The target is a pyruvate kinase C-terminal domain-containing protein from Pseudomonadota.

Target sequence: MSAAAIITYTTSGSTTLRASRGRPEVPILCLTESLVTARKLALAWGVQCVMAPDVINFSNMVGRACQIAKEFEYASPEQSVVITAGVPFGTPGTTNILRIAKID

Starting nanobody binder, numbered sequentially along the chain: QVQLQESGGGLVQPGGSLRLSCAASGLISRAYEWSWYRQAPGKERELVATTWSTSSSPQYADSVKGRFTISRDNAKNTVSLQMNSLKPEDTAVYYCNLVVFRRGGSDDYWGQGTQVTVSS

Computed backbone of the complex, before any changes:
Amino acid sequence: MSAAAIITYTTSGSTTLRASRGRPEVPILCLTESLVTARKLALAWGVQCVMAPDVINFSNMVGRACQIAKEFEYASPEQSVVITAGVPFGTPGTTNILRIAKID
Amino acid sequence: QVQLQESGGGLVQPGGSLRLSCAASGLISRAYEWSWYRQAPGKERELVATTWSTSSSPQYADSVKGRFTISRDNAKNTVSLQMNSLKPEDTAVYYCNLVVFRRGGSDDYWGQGTQVTVSS
Repeated sequence: MSAAAIITYTTSGSTTLRASRGRPEVPILCLTESLVTARKLALAWGVQCVMAPDVINFSNMVGRACQIAKEFEYASPEQSVVITAGVPFGTPGTTNILRIAKID
Repeated sequence: QVQLQESGGGLVQPGGSLRLSCAASGLISRAYEWSWYRQAPGKERELVATTWSTSSSPQYADSVKGRFTISRDNAKNTVSLQMNSLKPEDTAVYYCNLVVFRRGGSDDYWGQGTQVTVSS
């Protein structure tokens, strides 16, 4: 599976830093509500951040990620992106989520 | 600066229908997210529906699935909420919300709200 971009959703930056350390062949788009996190990640390999409001659920995150990826030209129609997050949103837990989504 | 104007609220009997509309003026960006929220007296504001310009399916709160439909008209910079099979529990002030995404940030815009009352 070849993805056009990796999209990370994070508050602390840890998900994004893990992705960046792998030196992936594609850009990493970080979505975060935290200006502090966005500035910290500005020095990470291959990362660009967009500040975005907090997510309410996983489907909202996926829709938002695809919209931003397409409009900022991180992915073109028919390409796929990998979306990952440090979870859960607003509830206890530590499970990382990974979703492959196709851009229309 | 983007400004939002809501319309379409009112009083309706249970089982009835209403269509809310929200128009944005000053919107230049194509990277945005439309949502409808509602707030009943004494309750916190809750998300009702969200849509995007991509082919991602709109998202709905469980309490309105199958009854409400969000739609957009990009040429007119409007979003609508078709509300069918209305129940007294749907009584609330409904707000349109627009989030515009930019590199390095986002802007969050809200309408002033429109009252929906479902009563016999």

All structures and binding outcomes here are predictions from modelled complexes, not measurements.

## Step 1

Would you expect R30Q, S53D, S55R and R103M to destabilise the complex? Yes, it is predicted to be less stable than with the starting design, our first template.

In the template, Arg30 forms a salt bridge with target Glu71, while Ser53, Ser55 and Arg103 hydrogen-bond to target Gln67, Asp104 and the Phe72 backbone, respectively. Glutamine cannot keep that salt bridge, but the variant's pose is too uncertain to show which contacts survive.

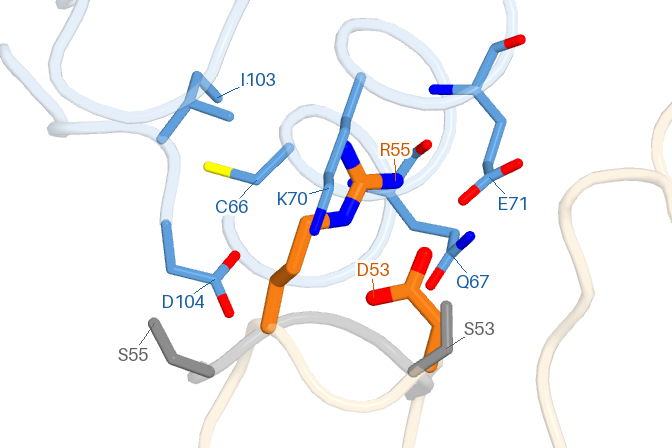
S55R and S53D, overlaid on the template's pose near target Gln67 and Asp104, with old side chains gray, new ones orange and target residues blue. Dashes in these pictures mark polar contacts in a single prediction; some don't hold up in repeat predictions, and the text doesn't count them.

## Step 2

Do R30D, W52F, S53Y and F101L weaken the interaction? Yes, it is predicted to weaken.

The template's Trp52 lies against target Asn60, Gly63, Arg64 and Gln67, and its Phe101 against target Ala52, Arg64 and Ile68. No reliable pose emerges, but smaller replacements may cover less surface, and the binder's new Asp30 could repel target Glu71.

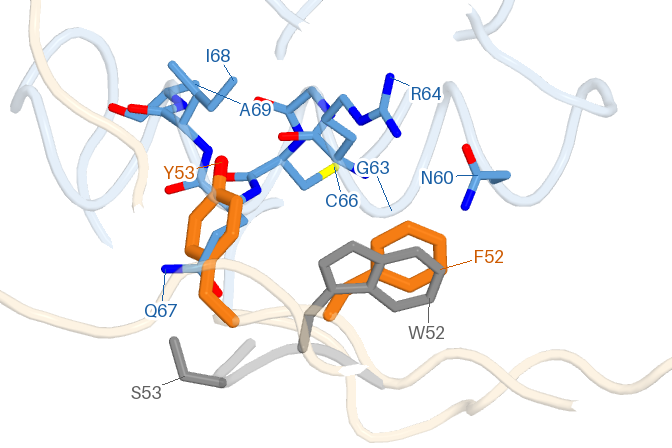
W52F and S53Y, overlaid on the template's pose near target Asn60, Arg64 and Gln67.

## Step 3

Are S55D and S106G likely to make the binder stickier? No, it is predicted to be less sticky, with an uncertain pose.

S55D puts a negative charge where serine bonded to the negatively charged target Asp104. S106G removes the hydroxyl that reaches the backbone of target Met51. Either could be responsible.

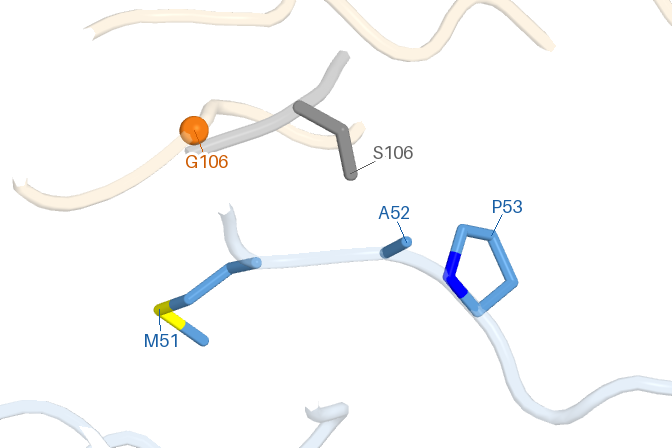
S106G beside target Met51, Ala52 and Pro53.

## Step 4

Do I28S, A31P, E33P and R103P weaken or strengthen the grip? They weaken it in the model, which settles on no dependable pose.

Binder Ile28 has no steady contact, but Ala31 rests on target Glu71, and Glu33 bonds to target Asn60 and forms a salt bridge with target Arg64. Proline lacks that charge and may also distort the loops.

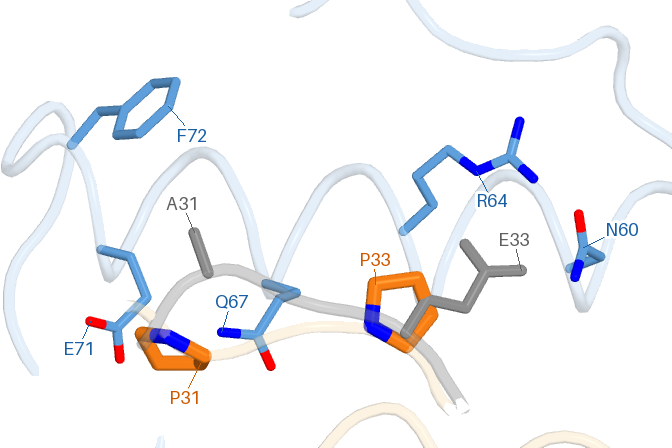
A31P and E33P, overlaid on the template's pose near target Asn60, Arg64 and Glu71.

## Step 5

What do S56R and F101G do to target engagement? The prediction is weaker engagement, without a trustworthy pose.

Binder Ser56 only grazes target Gly63 and Cys66, where arginine might not fit. Glycine at 101 leaves no side chain to cover target Ala52, Arg64 and Ile68.

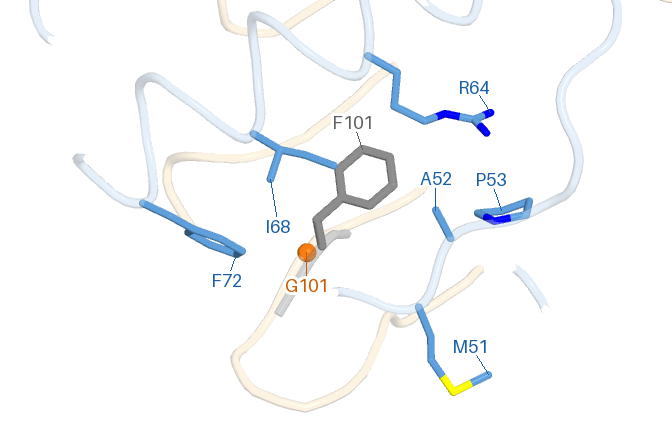
F101G, overlaid on the template's pose near target Ala52, Arg64 and Ile68.

## Step 6

Would S53F, V99T, G104E and S106D tighten or loosen the grip? They are predicted to loosen it, and the pose is unresolved.

S53F removes a hydroxyl that bonds to target Gln67, and V99T makes the contact with target Pro53 more polar. The other swaps bring negative charges near target Met51, whose backbone may suit a neutral partner better.

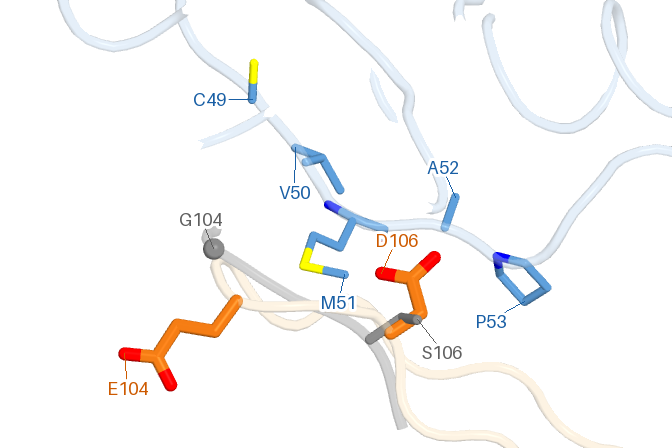
S106D and G104E, overlaid on the template's pose near target Cys49, Met51 and Pro53.

## Step 7

Would you expect I28S, A31P, W52F and T54G to destabilise the complex? Yes, the computed stability falls.

Binder Trp52 and Thr54 both press against the target helix at Gln67. Shrinking them may thin that contact, though the pose is too doubtful to confirm this and proline could contribute.

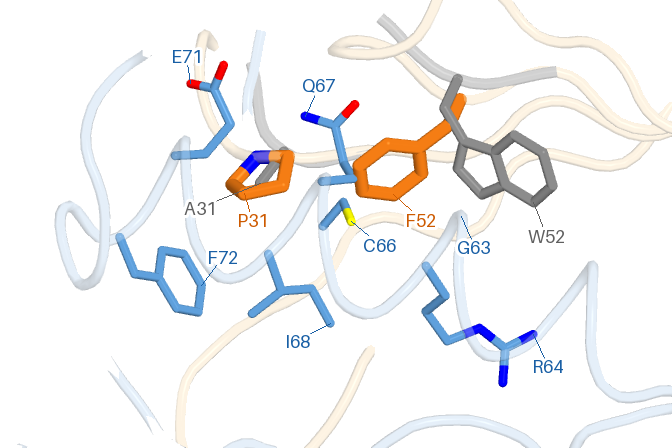
W52F and A31P, overlaid on the template's pose near target Arg64, Gln67 and Glu71.

## Step 8

Do Y32H and S55N weaken the interaction? Yes, the model weakens it and cannot place the binder reliably.

Binder Tyr32 only brushes target Gln67, whereas Ser55 sits snugly against target Asp104. Asparagine can also donate hydrogen bonds, but its extra length may not fit.

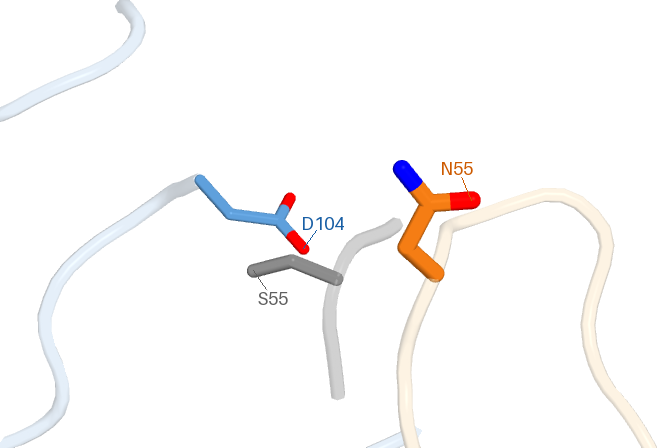
S55N beside target Asp104.

## Step 9

Are Y32S, S55T, R102F and S106K likely to make the binder stickier? No, it is predicted to be less sticky, with no clear pose.

Binder Tyr32 and Arg102 make only glancing contacts. Threonine's added methyl could crowd target Asp104, and lysine may be too long to reproduce serine's bond to the target Met51 backbone.

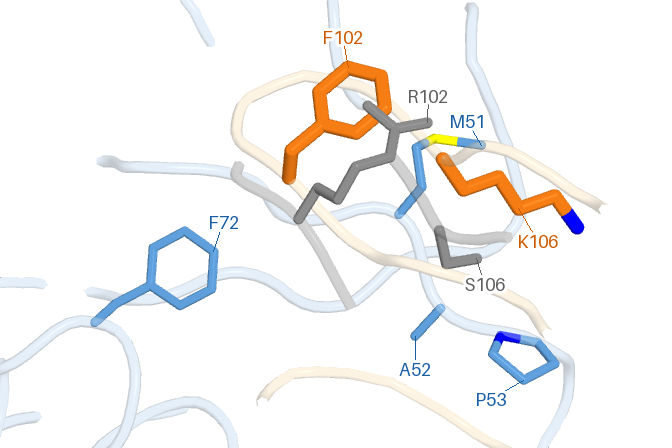
S106K and R102F near target Met51, Pro53 and Phe72.

## Step 10

Do T50S and F101Q weaken or strengthen the grip? They are expected to weaken it, and the pose is uncertain.

Binder Thr50 scarcely reaches target Asn60. Losing the ring at 101 seems the likelier cause, since flexible, polar glutamine is a poor cover for target Ala52 and Ile68.

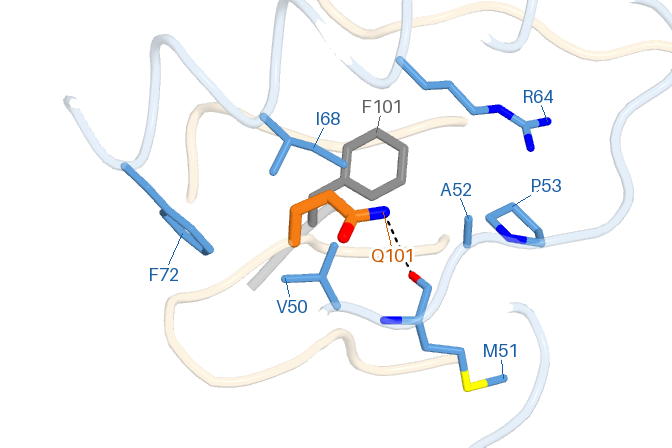
F101Q near target Ala52, Arg64 and Ile68.

## Step 11

What do Y32R and F101Y do to target engagement? Predicted engagement stays about the same.

Binder Tyr101 keeps phenylalanine's packing, adds target Pro53 and hydrogen-bonds to target Arg64. Binder Arg32 bonds through its backbone to target Gln67. However, the binder's Arg30 backbone and Gln59 lose their bonds to target Gln67 and Ser59, perhaps cancelling the gains. The starting design remains the template.

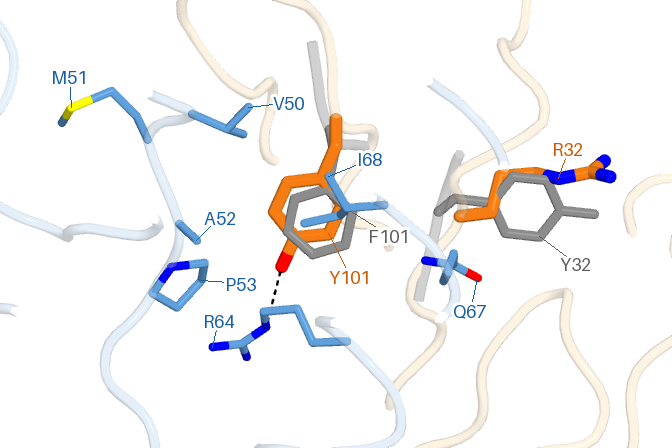
F101Y and Y32R near target Pro53, Arg64 and Gln67.

## Step 12

Would A31Y, P58T, Q59S and F101Y tighten or loosen the grip? They are predicted to tighten it greatly, and this design becomes the template.

Binder Tyr31 spans target Lys70 and Glu71, where alanine reached only Glu71. Tyr101 extends its packing to target Val50 and Met51 and again bonds to target Arg64. The shorter binder Ser59 trades a bond to target Ser59 for one to Asn57, while lying against target Ser59 and Asn60. Binder Thr58 makes only slight contact.

Elsewhere, binder Tyr32 and Thr54 gain bonds to target Gln67, and Thr54 also to Lys70. Binder Arg30 loses its backbone bond, and Thr54 and Val99 lose packing. Broader aromatic coverage plausibly helps, but no swap is tested alone.

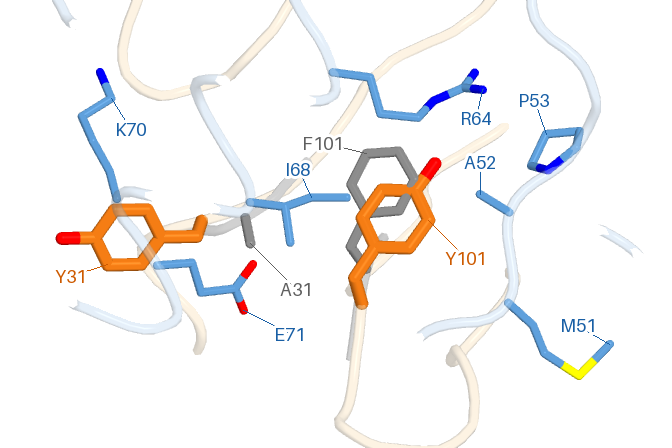
F101Y and A31Y near target Met51, Arg64, Lys70 and Glu71.

## Step 13

Would you expect Y32S, E33D, W52A and S59N to destabilise the complex? Yes, predicted stability drops sharply, leaving no credible pose.

W52A strips away the broad ring covering the target helix. E33D keeps the charge but may fall short of target Arg64, and S59N may crowd target Asn57.

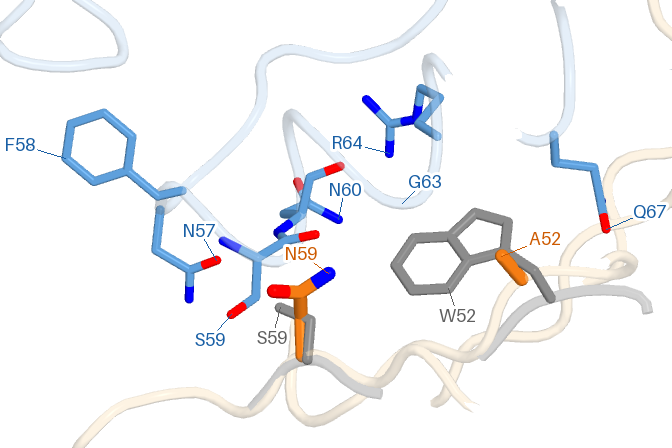
W52A and S59N, overlaid on the template's pose near target Asn57, Asn60 and Arg64.

## Step 14

Do S53V, S59R, G105A and S106L weaken the interaction? Yes, severely in the model, and the pose is doubtful.

The replaced serines bond to target Gln67, Asn57 and Met51, respectively, and valine and leucine side chains cannot hydrogen-bond. Binder Gly105 pairs backbone to backbone with target Met51, which alanine might disturb.

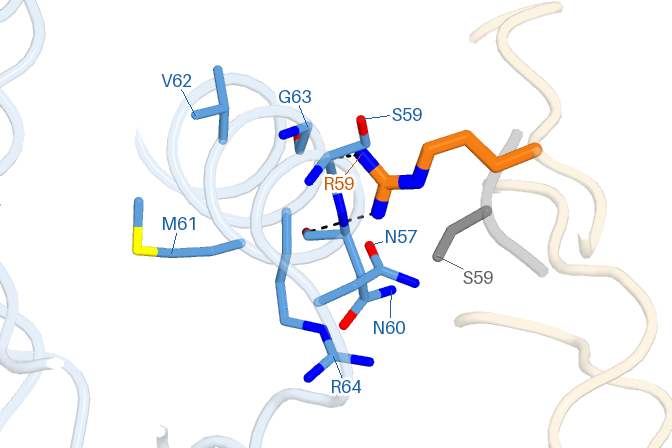
S59R near target Asn57, Ser59 and Asn60.

## Step 15

Are Y32S, S53A, Y101D and G105K likely to make the binder stickier? No, it is predicted to be far less sticky, with no settled pose.

Aspartate at 101 might pair with target Arg64, but cannot replace a ring across target Val50, Met51, Ala52 and Ile68. S53A also removes the hydroxyl facing target Gln67.

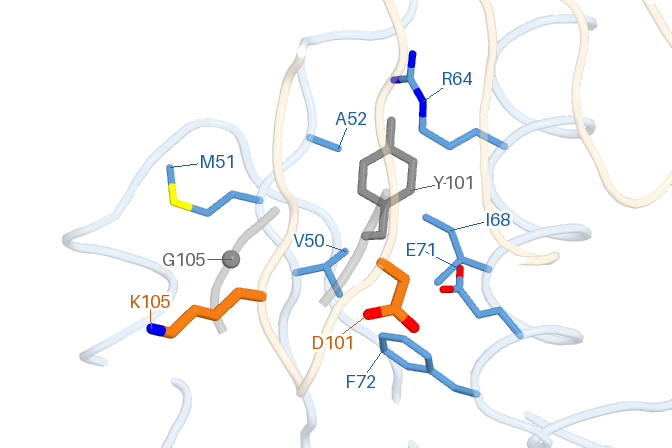
Y101D and G105K, overlaid on the template's pose near target Met51, Arg64 and Ile68.

## Step 16

Do V100I and S106N weaken or strengthen the grip? They are predicted to strengthen it, and both enter the template.

Binder Ile100, like valine, only skims target Glu71. Asn106, a neutral donor like serine, keeps the bond to the target Met51 backbone but loses the packing there. Binder Gly104 and Gly105 lose their backbone bonds to target Cys49 and Met51. These contacts do not explain the gain.

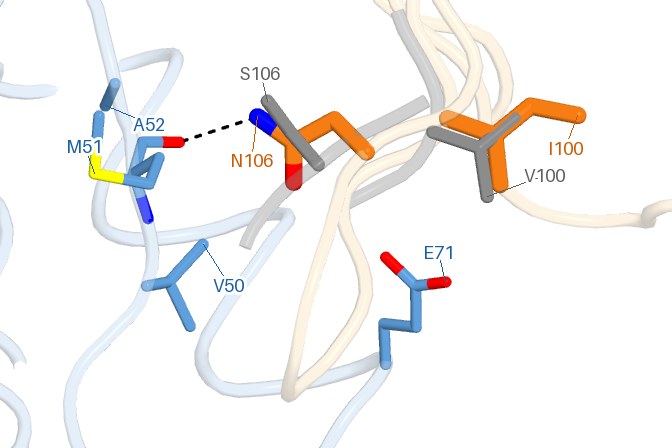
S106N and V100I near target Met51 and Glu71.

## Step 17

What do W52Q and S59N do to target engagement? The prediction is much weaker engagement and an unreliable pose.

Glutamine lacks tryptophan's flat face, which probably suits the shallow helix surface at target Gly63. Asparagine may again fit poorly beside target Asn57, so the effects cannot be separated.

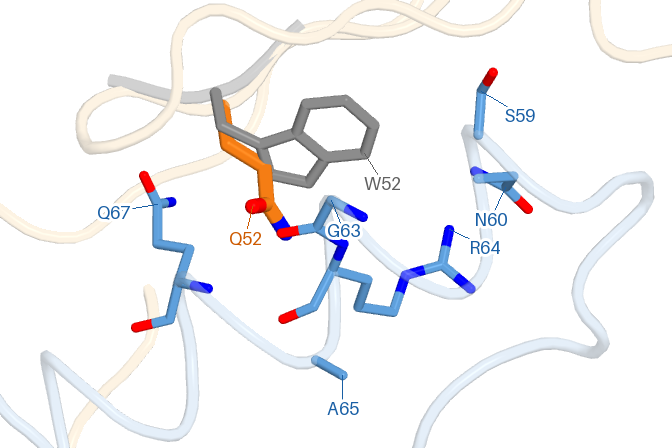
W52Q, overlaid on the template's pose near target Asn60, Gly63, Arg64 and Gln67.

## Step 18

Would Y31A, W52H, T54S and S59L tighten or loosen the grip? They are predicted to loosen it greatly, with the pose in doubt.

Y31A and W52H reduce the aromatic surface against the target helix, and S59L removes the hydroxyl facing target Asn57. T54S keeps a hydroxyl for target Gln67 and Lys70, so it may be the mildest swap.

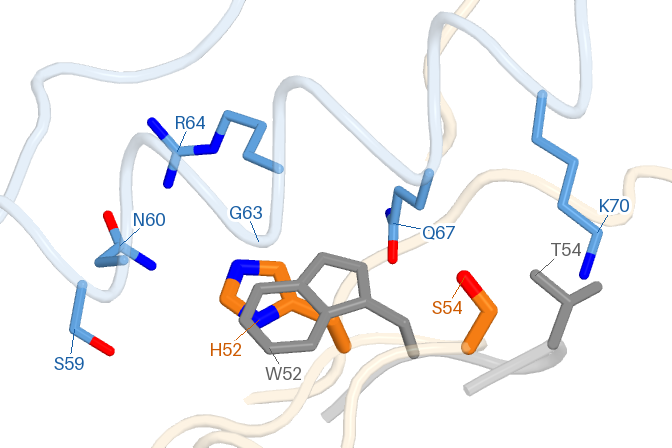
W52H and T54S near target Asn60, Gln67 and Lys70.

## What the target wants

The best design comes from step 16 and carries A31Y, P58T, Q59S, V100I, F101Y and S106N. It is predicted to bind far better than the start, with moderate confidence in its interface.

Final sequence: QVQLQESGGGLVQPGGSLRLSCAASGLISRYYEWSWYRQAPGKERELVATTWSTSSSTSYADSVKGRFTISRDNAKNTVSLQMNSLKPEDTAVYYCNLVIYRRGGNDDYWGQGTQVTVSS

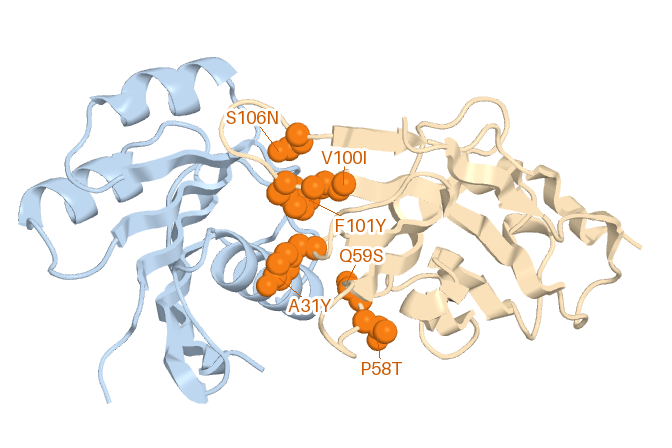
The final complex, with the target pale blue, the binder pale orange and side chains that differ from the start as orange spheres.

The predictions favor large aromatics along the target's helix: binder Trp52 over Asn60, Gly63, Arg64 and Gln67, Tyr31 over Lys70 and Glu71, and Tyr101 bridging Arg64 and Ile68 to the stretch from Val50 to Pro53.

Around these, they favor compact, neutral hydrogen-bonding side chains: binder Ser53 and Thr54 for target Gln67 and Lys70, Ser55 for Asp104, Ser59 for Asn57, and asparagine or serine at 106 for the Met51 backbone. Binder Glu33 supplies a negative charge for target Arg64, Arg103 reaches target Gln48 and Phe72, and framework Leu47 covers target Ile56.

They argue against shrinking the rings at binder positions 52 and 101, replacing Ser53 or Ser55, putting charged or greasy side chains at 106, and adding prolines to the contacting loops. Every step combines swaps, so each preference is an inference.